# Nanobody substitutions at a mixed acidic and hydrophobic site on an HNH domain

A surface that places carboxylates, exposed loop backbone and hydrophobic side chains close together makes competing demands. A binder must cover the nonpolar parts without leaving polar groups stripped of water and unpaired. Here that surface belongs to an HNH domain-containing protein from a marine sediment metagenome, and the binder is a nanobody. All structures and outcomes are computed from models of the complex, and none is measured.

Target sequence, possibly one domain of the protein: MKQTPLRPVSKKQSKELAVRTSLKRELLDECDHTCMTCNNLRLDFRGLSLSHVIALGSGGKTTRENCLIECYPCHDEYEKHAERRPEWQKVKFNIE

Starting nanobody: EVQLVESGGGLVQAGGSLRLSCVASGITLKNRLMAWYRQPPGNERDWVATIIGKLTYYADSVKGRFTVSRDNAKNTLYLQMNSLEPEDTATYYCWDDLLDIWGQGTLVTVSS

Co-folded model of the target and the binder:
């Protein structure tokens, strides 16, 4: 069975991936690889993600003003339940 | 035993500056998510600033006037407050997110 090559991403997707990768690298270094939401309390083996407070599909941008470094459990929970975010995040990002 | 002790508060005229300190014992502040909060007289506690690693975040009301920083050698968190306004009058608290502990606070009074 021949292995099918991966399909190329669009030019728009490629630019977004590059912006996301660069921002994630910068923020990870600056926050010393610490989940900004649980302060690494959850100890998740999947590591840390770049989370958008306002989703891209809702008009959010991949910028320092809209992105956080979070572990996967925090990302999953607070994507669904933004009202449960820490108080400082709710105030900073005007959530709820 | 873990303690956070704030200092540096006092009376200052509007437009003035103060630097608050929060000295920690029993924990090392490096890499921890720490914050400053304030409680104006007769009001609820308000978030002021958060620091994690080198990243800092500020409430809109203080952005550009206040700077949070950390000196790992002294195990001390700072809040530099410039261009103070009477609305900044409050008791200021430092907070450690992981342990959910607070200092006892330092009073800042800004006169007009």
């Amino acid at each position: 069975m021949k292995q099918t090559p991966l399909r190329p991403v669009s030019k728009k997707q490629s630019k977004e991936l590059a912006v996301r990768t660069s921002l994630k690298r910068e923020l990870l270094d600056e926050c010393d690889h610490t989940c900004m939401t649980c302060n690494n309390l959850r100890l998740d083996f999947r590591g840390l993600s770049l989370s958008h407070v306002i989703a891209l599909g809702s008009g959010g941008k991949t910028t320092r003003e809209n992105c956080l470094i979070e572990c996967y459990p925090c990302h999953d929970e607070y994507e669904k339940h933004a009202e449960r975010r820490p108080e400082w995040q709710k105030v900073k990002f005007n959530i709820e | 035993e873990v303690q956070l002790v704030e200092s540096g508060g006092g009376l200052v005229q509007a437009g003035g500056s103060l630097r608050l300190s929060c000295v920690a014992s029993g924990i090392t502040l490096k890499n921890r998510l720490m914050a400053w909060y304030r409680q104006p007289p007769g009001n609820e506690r308000d978030w002021v600033a958060t620091i994690i690693g080198k990243l800092t975040y500020y409430a809109d009301s203080v952005k550009g006037r206040f700077t949070v920083s950390r000196d790992n050698a002294k195990n001390t968190l700072y809040l530099q407050m410039n261009s103070l306004e009477p609305e900044d009058t409050a008791t200021y608290y430092c907070w450690d997110d992981l342990l959910d502990i607070w200092g006892q606070g330092t009073l800042v009074t800004v006169s007009s």

Numbering is sequential along each chain, without an antibody scheme. Substitutions are always in the binder, and each round is compared with the baseline, the best design up to that point.

## CDR1 and CDR2 along the target surface

Round 1 pairs Arg32Thr with Tyr57Leu. In CDR1, Arg32 only grazes target Asn39, while Tyr57 in CDR2 lies against target Met36, Trp88 and Lys92. The pair scores far below the baseline and yields no reliable binding pose. Losing the aromatic ring may be costly, but the two effects cannot be separated.

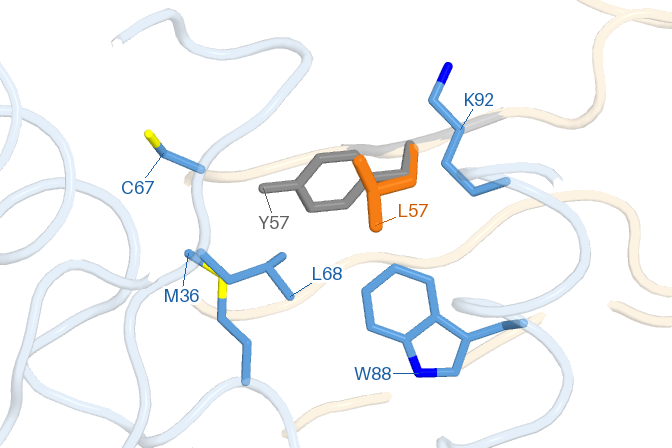
Tyr57Leu is overlaid on the baseline pose near target Met36, Trp88 and Lys92, with the old side chain gray, the new one orange and target residues blue. Dashes in these pictures mark polar contacts in a single prediction; the text counts only contacts that most of the models share.

Round 2 makes the single substitution Gly53Arg, at a CDR2 residue in faint contact with target Glu30 and Cys31. Predicted affinity is much lower, and the binder cannot be placed with confidence. Although acidic groups are nearby, the position probably lacks room for arginine or needs a backbone shape that suits glycine.

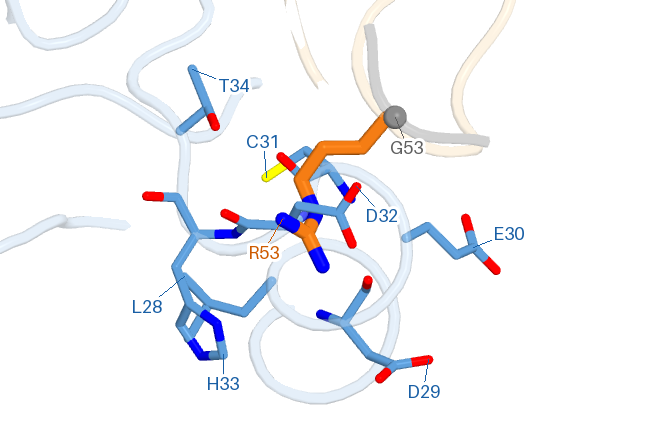
Gly53Arg is overlaid on the baseline pose beside target Glu30, Cys31 and Asp32.

Round 3 introduces Leu33Ile in CDR1, where leucine packs against target Met36 and Trp88. The change is computed to be strongly favorable and becomes the baseline. Ile33 keeps Met36 and trades Trp88 for target Asn39, to which the backbones of binder Ile33 and Asn31 now hydrogen-bond. Binder Asn31 leaves target Asp32, and binder Ile52 picks up Trp88. Isoleucine branches closer to the backbone than leucine, which may help seat CDR1 against the target loop.

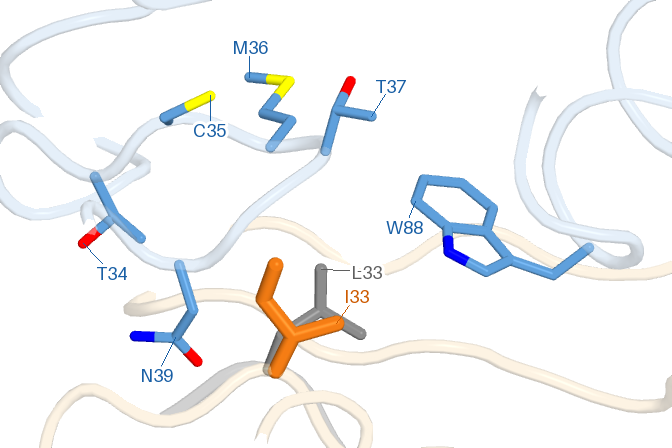
Leu33Ile is shown with target Met36, Asn39 and Trp88.

Round 4 combines Ile33Thr, Gly53Lys and Leu98Gln. Ile33 contacts target Met36 and Asn39, Gly53 skims target Glu30 through Asp32, and Leu98 in CDR3 rests on target Leu41. The calculation strongly disfavors the set and finds no dependable pose. Two hydrophobic side chains turn polar and the glycine gains a long side chain, so several causes are plausible.

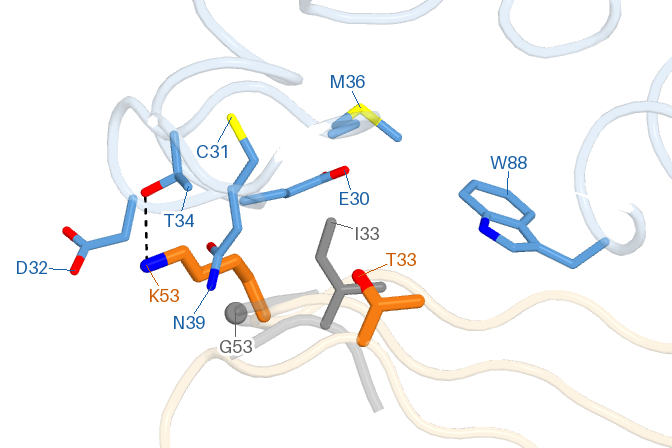
Ile33Thr and Gly53Lys are shown with target Glu30, Cys31, Met36 and Asn39.

## The acidic helix end and the neighboring loop

Round 5 applies Lys54Arg and Leu55Ala in CDR2. Lys54 forms a salt bridge with target Asp29 and a backbone hydrogen bond with target Glu30; Leu55 touches target Leu27, Glu30, Cys31 and Met36. Predicted affinity is higher, and both substitutions are carried forward. Arg54 preserves the lysine's interactions, while Ala55 retains only Glu30 and Cys31. Binder Ile33 gains target Thr37, and binder Tyr57 shifts from target Lys92 toward Met36. The smaller alanine may let CDR2 settle, although arginine could equally account for the gain.

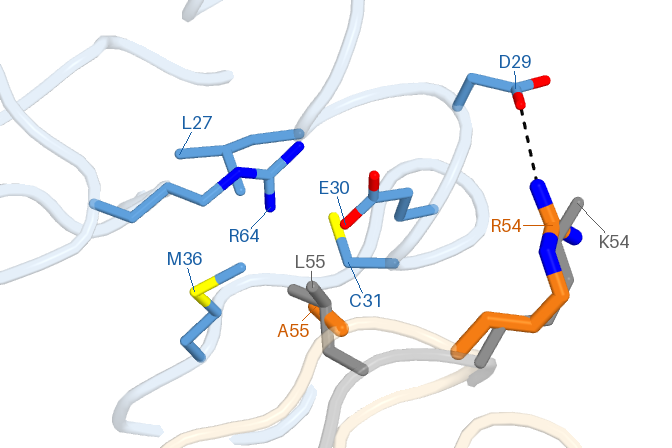
Lys54Arg and Leu55Ala are shown with target Leu27, Asp29, Glu30 and Cys31.

Round 6 brings together Gly53Ser, Ala55Pro and Asp97Gly. Gly53 lightly touches target Glu30 and Cys31, Ala55 packs against both, and Asp97 in CDR3 brushes target Thr37. This variant scores well below the baseline. Ser53 hydrogen-bonds to the Glu30 backbone and Pro55 reaches target Met36, but Gly97 makes no stable contact. Binder Ile52 loses Cys31, and binder Tyr57 loses Met36 and a hydrogen bond to the target Cys67 backbone. Restricting the CDR2 backbone may disturb more than the new contacts repay.

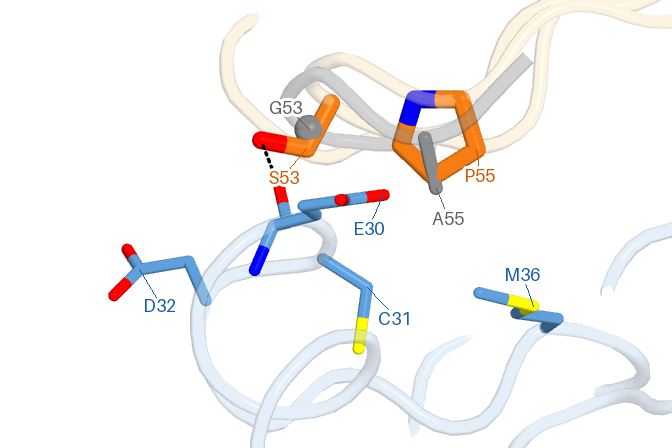
Gly53Ser and Ala55Pro are shown with target Glu30, Cys31 and Met36.

Round 7 consists of Ile33Leu and Leu98Lys. Ile33 covers target Met36, Thr37 and Asn39, and Leu98 contacts target Leu41. The pair is computed to be unfavorable. Leu33 lacks the Thr37 contact, the backbone bonds from binder positions 31 and 33 to Asn39 disappear, and Lys98 gives up Leu41 for a marginal contact with Asn39. This agrees with round 3, though the lysine may contribute.

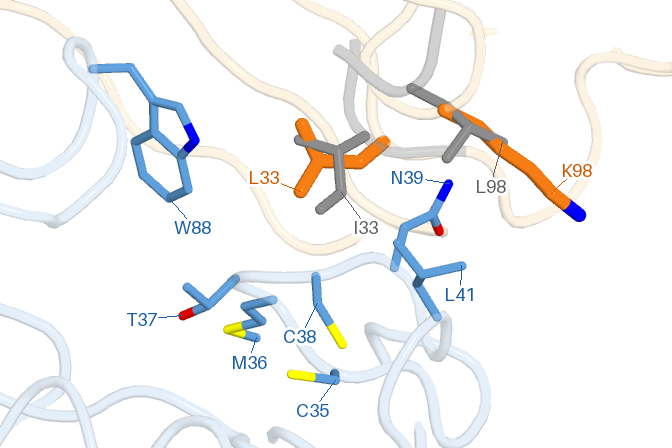
Ile33Leu and Leu98Lys are shown with target Met36, Thr37, Asn39 and Leu41.

## CDR2 and the surface around target Met36

Round 8 tests Tyr57Phe alone. The tyrosine packs against target Met36, Leu68 and Trp88 and hydrogen-bonds to the target Cys67 backbone. Predicted affinity is essentially unchanged, so the baseline keeps tyrosine. Phe57 preserves the packing without the hydrogen bond; binder Ala55 gains a backbone bond to target Glu30, and binder Ile52 loses target Cys31. The ring appears to matter more than its hydroxyl.

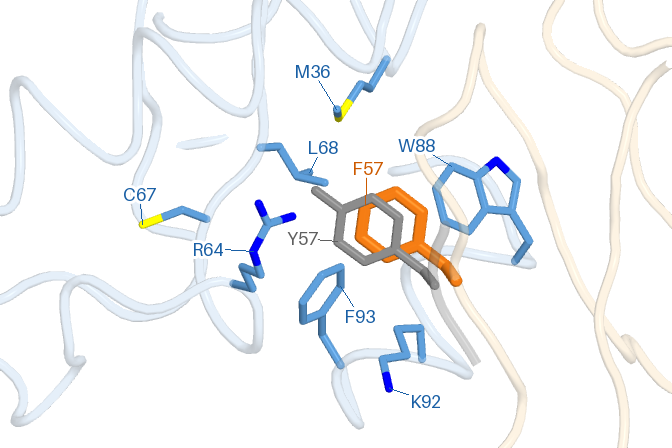
Tyr57Phe is shown with target Met36, Cys67, Leu68 and Trp88.

Round 9 joins Arg32Gln, Ile52Leu and Ala55His. Arg32 is at the edge of target Asn39, Ile52 contacts target Cys31, Thr34, Met36 and Trp88, and Ala55 meets target Glu30 and Cys31. The combination is heavily disfavored by the calculation, with no credible pose. Altered branching at position 52 or added bulk at 55 could crowd CDR2, but neither is isolated.

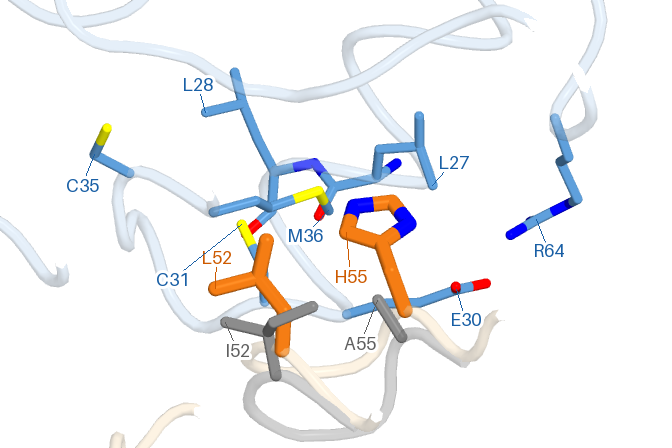
Ile52Leu and Ala55His are overlaid on the baseline pose near target Glu30, Cys31 and Met36.

In round 10, Ile52Tyr accompanies Arg54Ser. Ile52 sits against target Met36 and its neighbors, and Arg54 pairs with target Asp29. Predicted affinity is far lower, and the binding mode is uncertain. Serine cannot form the salt bridge, and tyrosine may be too large for the space.

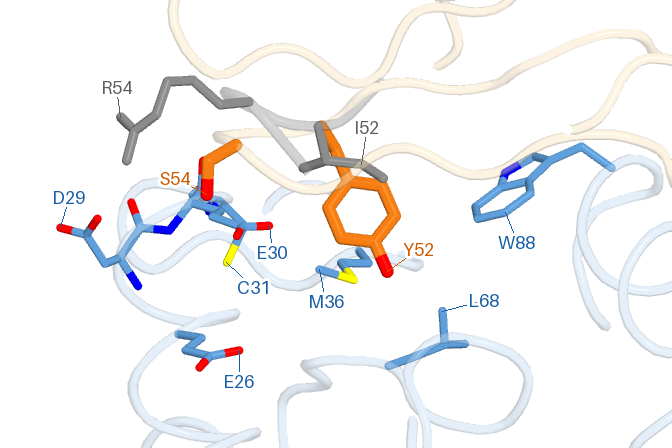
Ile52Tyr and Arg54Ser are overlaid on the baseline pose near target Asp29, Glu30, Met36 and Trp88.

Round 11 combines Ile52Val, Tyr57Phe and Asp97Arg. Ile52 and Tyr57 both contact target Met36 and Trp88, while Asp97 scarcely reaches target Thr37. The set scores above the baseline and replaces it. Val52 releases Trp88 but holds target Cys31, Thr34 and Met36; Phe57 packs as in round 8; and Arg97 hydrogen-bonds to the Thr37 backbone. Binder Ala55 gains a backbone bond to target Glu30, while binder Tyr58 loses one to target Lys92. Since Tyr57Phe alone is neutral, the benefit probably comes from valine, arginine or their combination.

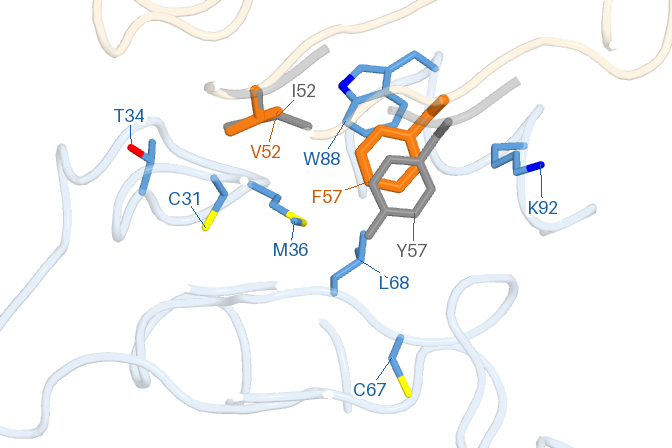
Ile52Val and Tyr57Phe are shown with target Cys31, Met36, Leu68 and Trp88.

Round 12 makes Ile33Phe, Arg54Lys and Phe57Ser. Ile33 lies along the target loop at Met36, Arg54 pairs with target Asp29, and Phe57 covers target Met36, Leu68 and Trp88. The result is computed to be highly unfavorable, and no pose is well supported. Lysine forms the salt bridge in earlier baselines, so crowding at position 33 and loss of the ring at 57 are likelier causes.

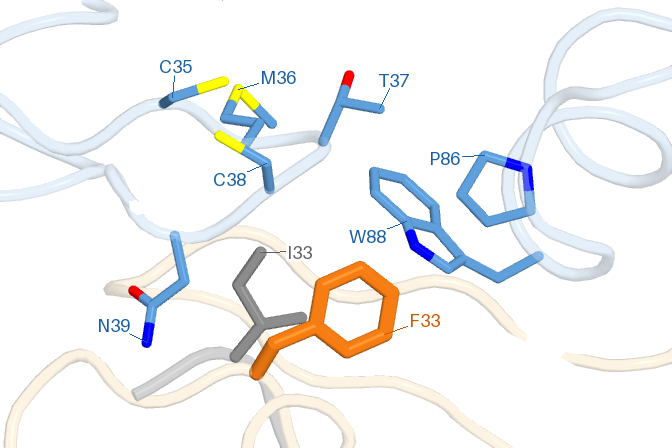
Ile33Phe is shown with target Met36, Thr37 and Asn39.

Round 13 couples Ile33Ala with Val52Leu. Both original residues touch target Met36, with Ile33 extending to target Asn39 and Val52 to target Cys31. The variant scores far below the baseline, without a trustworthy pose. Alanine probably leaves a gap, and leucine, also present at position 52 in round 9, may fit poorly.

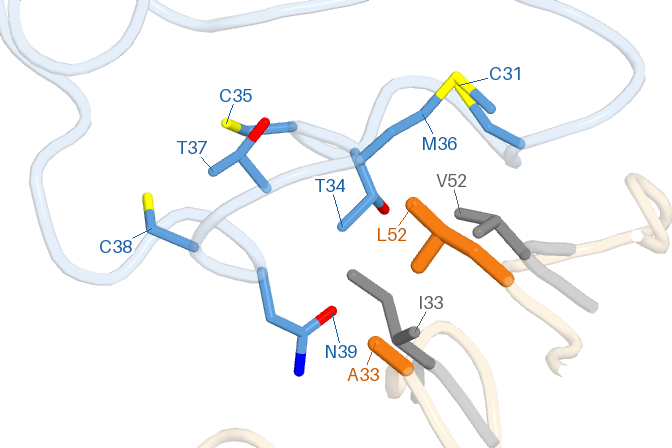
Ile33Ala and Val52Leu are shown with target Cys31, Thr34, Met36 and Asn39.

Round 14 comprises Val52Gly, Gly53Gln and Phe57Tyr. Val52 and Phe57 share target Met36, and Gly53 grazes target Glu30 through Asp32. The calculation strongly disfavors this variant, which adopts a different pose. Gly52 barely reaches Asp32, the Gln53 backbone hydrogen-bonds to it, and Tyr57 moves to target Asp29, Asp32 and His33. Tyrosine suits the original pose in earlier baselines, so the displacement more likely arises at positions 52 and 53.

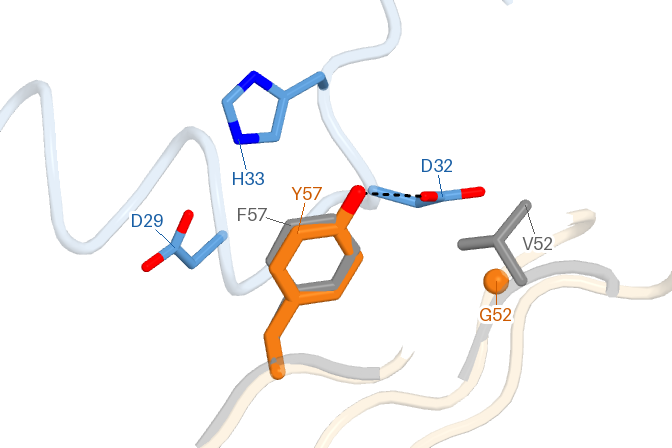
Val52Gly and Phe57Tyr are shown near target Asp29, Asp32 and His33, with the baseline binder overlaid on the variant's pose.

## Polar contacts around the rim

Round 15 introduces Gly53Ser, Arg54Tyr and Leu98Lys. Gly53 borders target Glu30, Arg54 pairs with target Asp29, and Leu98 contacts target Asn39 and Leu41. Predicted affinity is markedly lower. Ser53 makes little contact, Lys98 keeps both partners, and Tyr54 hydrogen-bonds to Glu30 but loses the salt bridge and backbone bond. The binder framework gains contacts with target Glu87, while binder Asn31 trades its bond to Asn39 for one to target Asp32. The lost charge pair is a plausible contributor.

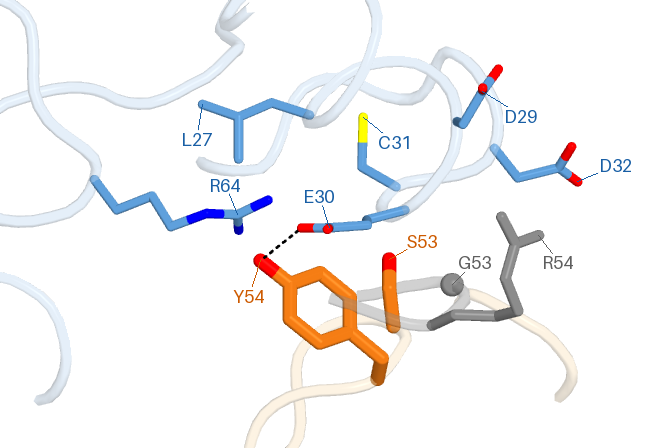
Gly53Ser and Arg54Tyr are shown with target Asp29, Glu30 and Cys31.

Round 16 changes only Arg32Tyr, at a residue that brushes target Asn39. The substitution scores below the baseline. Tyr32 is just as peripheral, but binder Ile33 loses target Thr37. The contacts explain little here; arginine may support the shape of CDR1 or complement nearby negative charge.

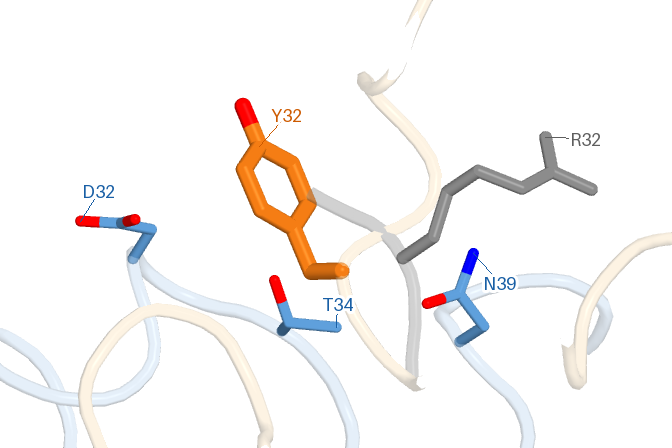
Arg32Tyr is shown with target Asp32, Thr34 and Asn39.

Round 17 pairs Asn31Gly with Phe57Tyr. The Asn31 backbone hydrogen-bonds to target Asn39, and Phe57 packs against target Met36, Leu68 and Trp88. The pair is disfavored by the calculation. Gly31 keeps the backbone bond, whereas Tyr57 loses Leu68. Given the neutral exchange in round 8, a more flexible CDR1 may be responsible, though the lost packing could also matter.

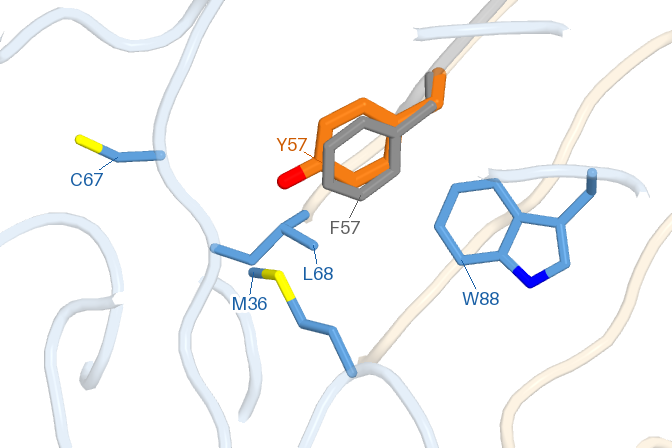
Phe57Tyr is shown with target Met36, Leu68 and Trp88.

## The resulting design and the site's preferences

The best design comes from round 11 and carries Leu33Ile, Ile52Val, Lys54Arg, Leu55Ala, Tyr57Phe and Asp97Arg. It scores far above the starting nanobody, with a confidently predicted interface.

Final nanobody: EVQLVESGGGLVQAGGSLRLSCVASGITLKNRIMAWYRQPPGNERDWVATIVGRATFYADSVKGRFTVSRDNAKNTLYLQMNSLEPEDTATYYCWDRLLDIWGQGTLVTVSS

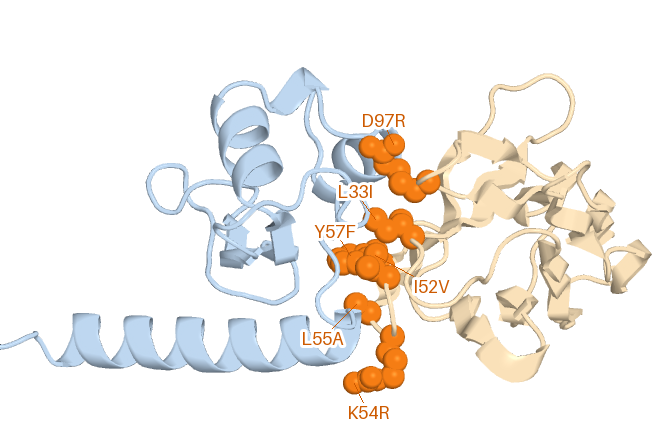
The final complex is shown with the target pale blue, the binder pale orange and side chains that differ from the start as orange spheres.

The predictions favor hydrophobic side chains fitted closely around target Met36: isoleucine at binder position 33, valine or isoleucine at 52, and an aromatic ring at 57 that also covers target Leu68 and Trp88. Ile33 has the clearest support and accompanies backbone hydrogen bonds from CDR1 to target Asn39. Binder Trp47 and Thr50, never varied, add packing at Trp88.

Around this core, the favored design keeps a positive charge at position 54 for target Asp29, alanine at 55, arginine at 32 and 97, and leucine at 98 against target Leu41. Most of these preferences rest on combined substitutions.

The calculations argue against replacing Gly53, since every variant that does so scores far lower. They also disfavor variants with leucine, tyrosine or glycine at 52, a nonaromatic residue at 57, or no positive charge at 54. New hydrogen bonds are not predicted to help when they come with the loss of established packing and backbone contacts.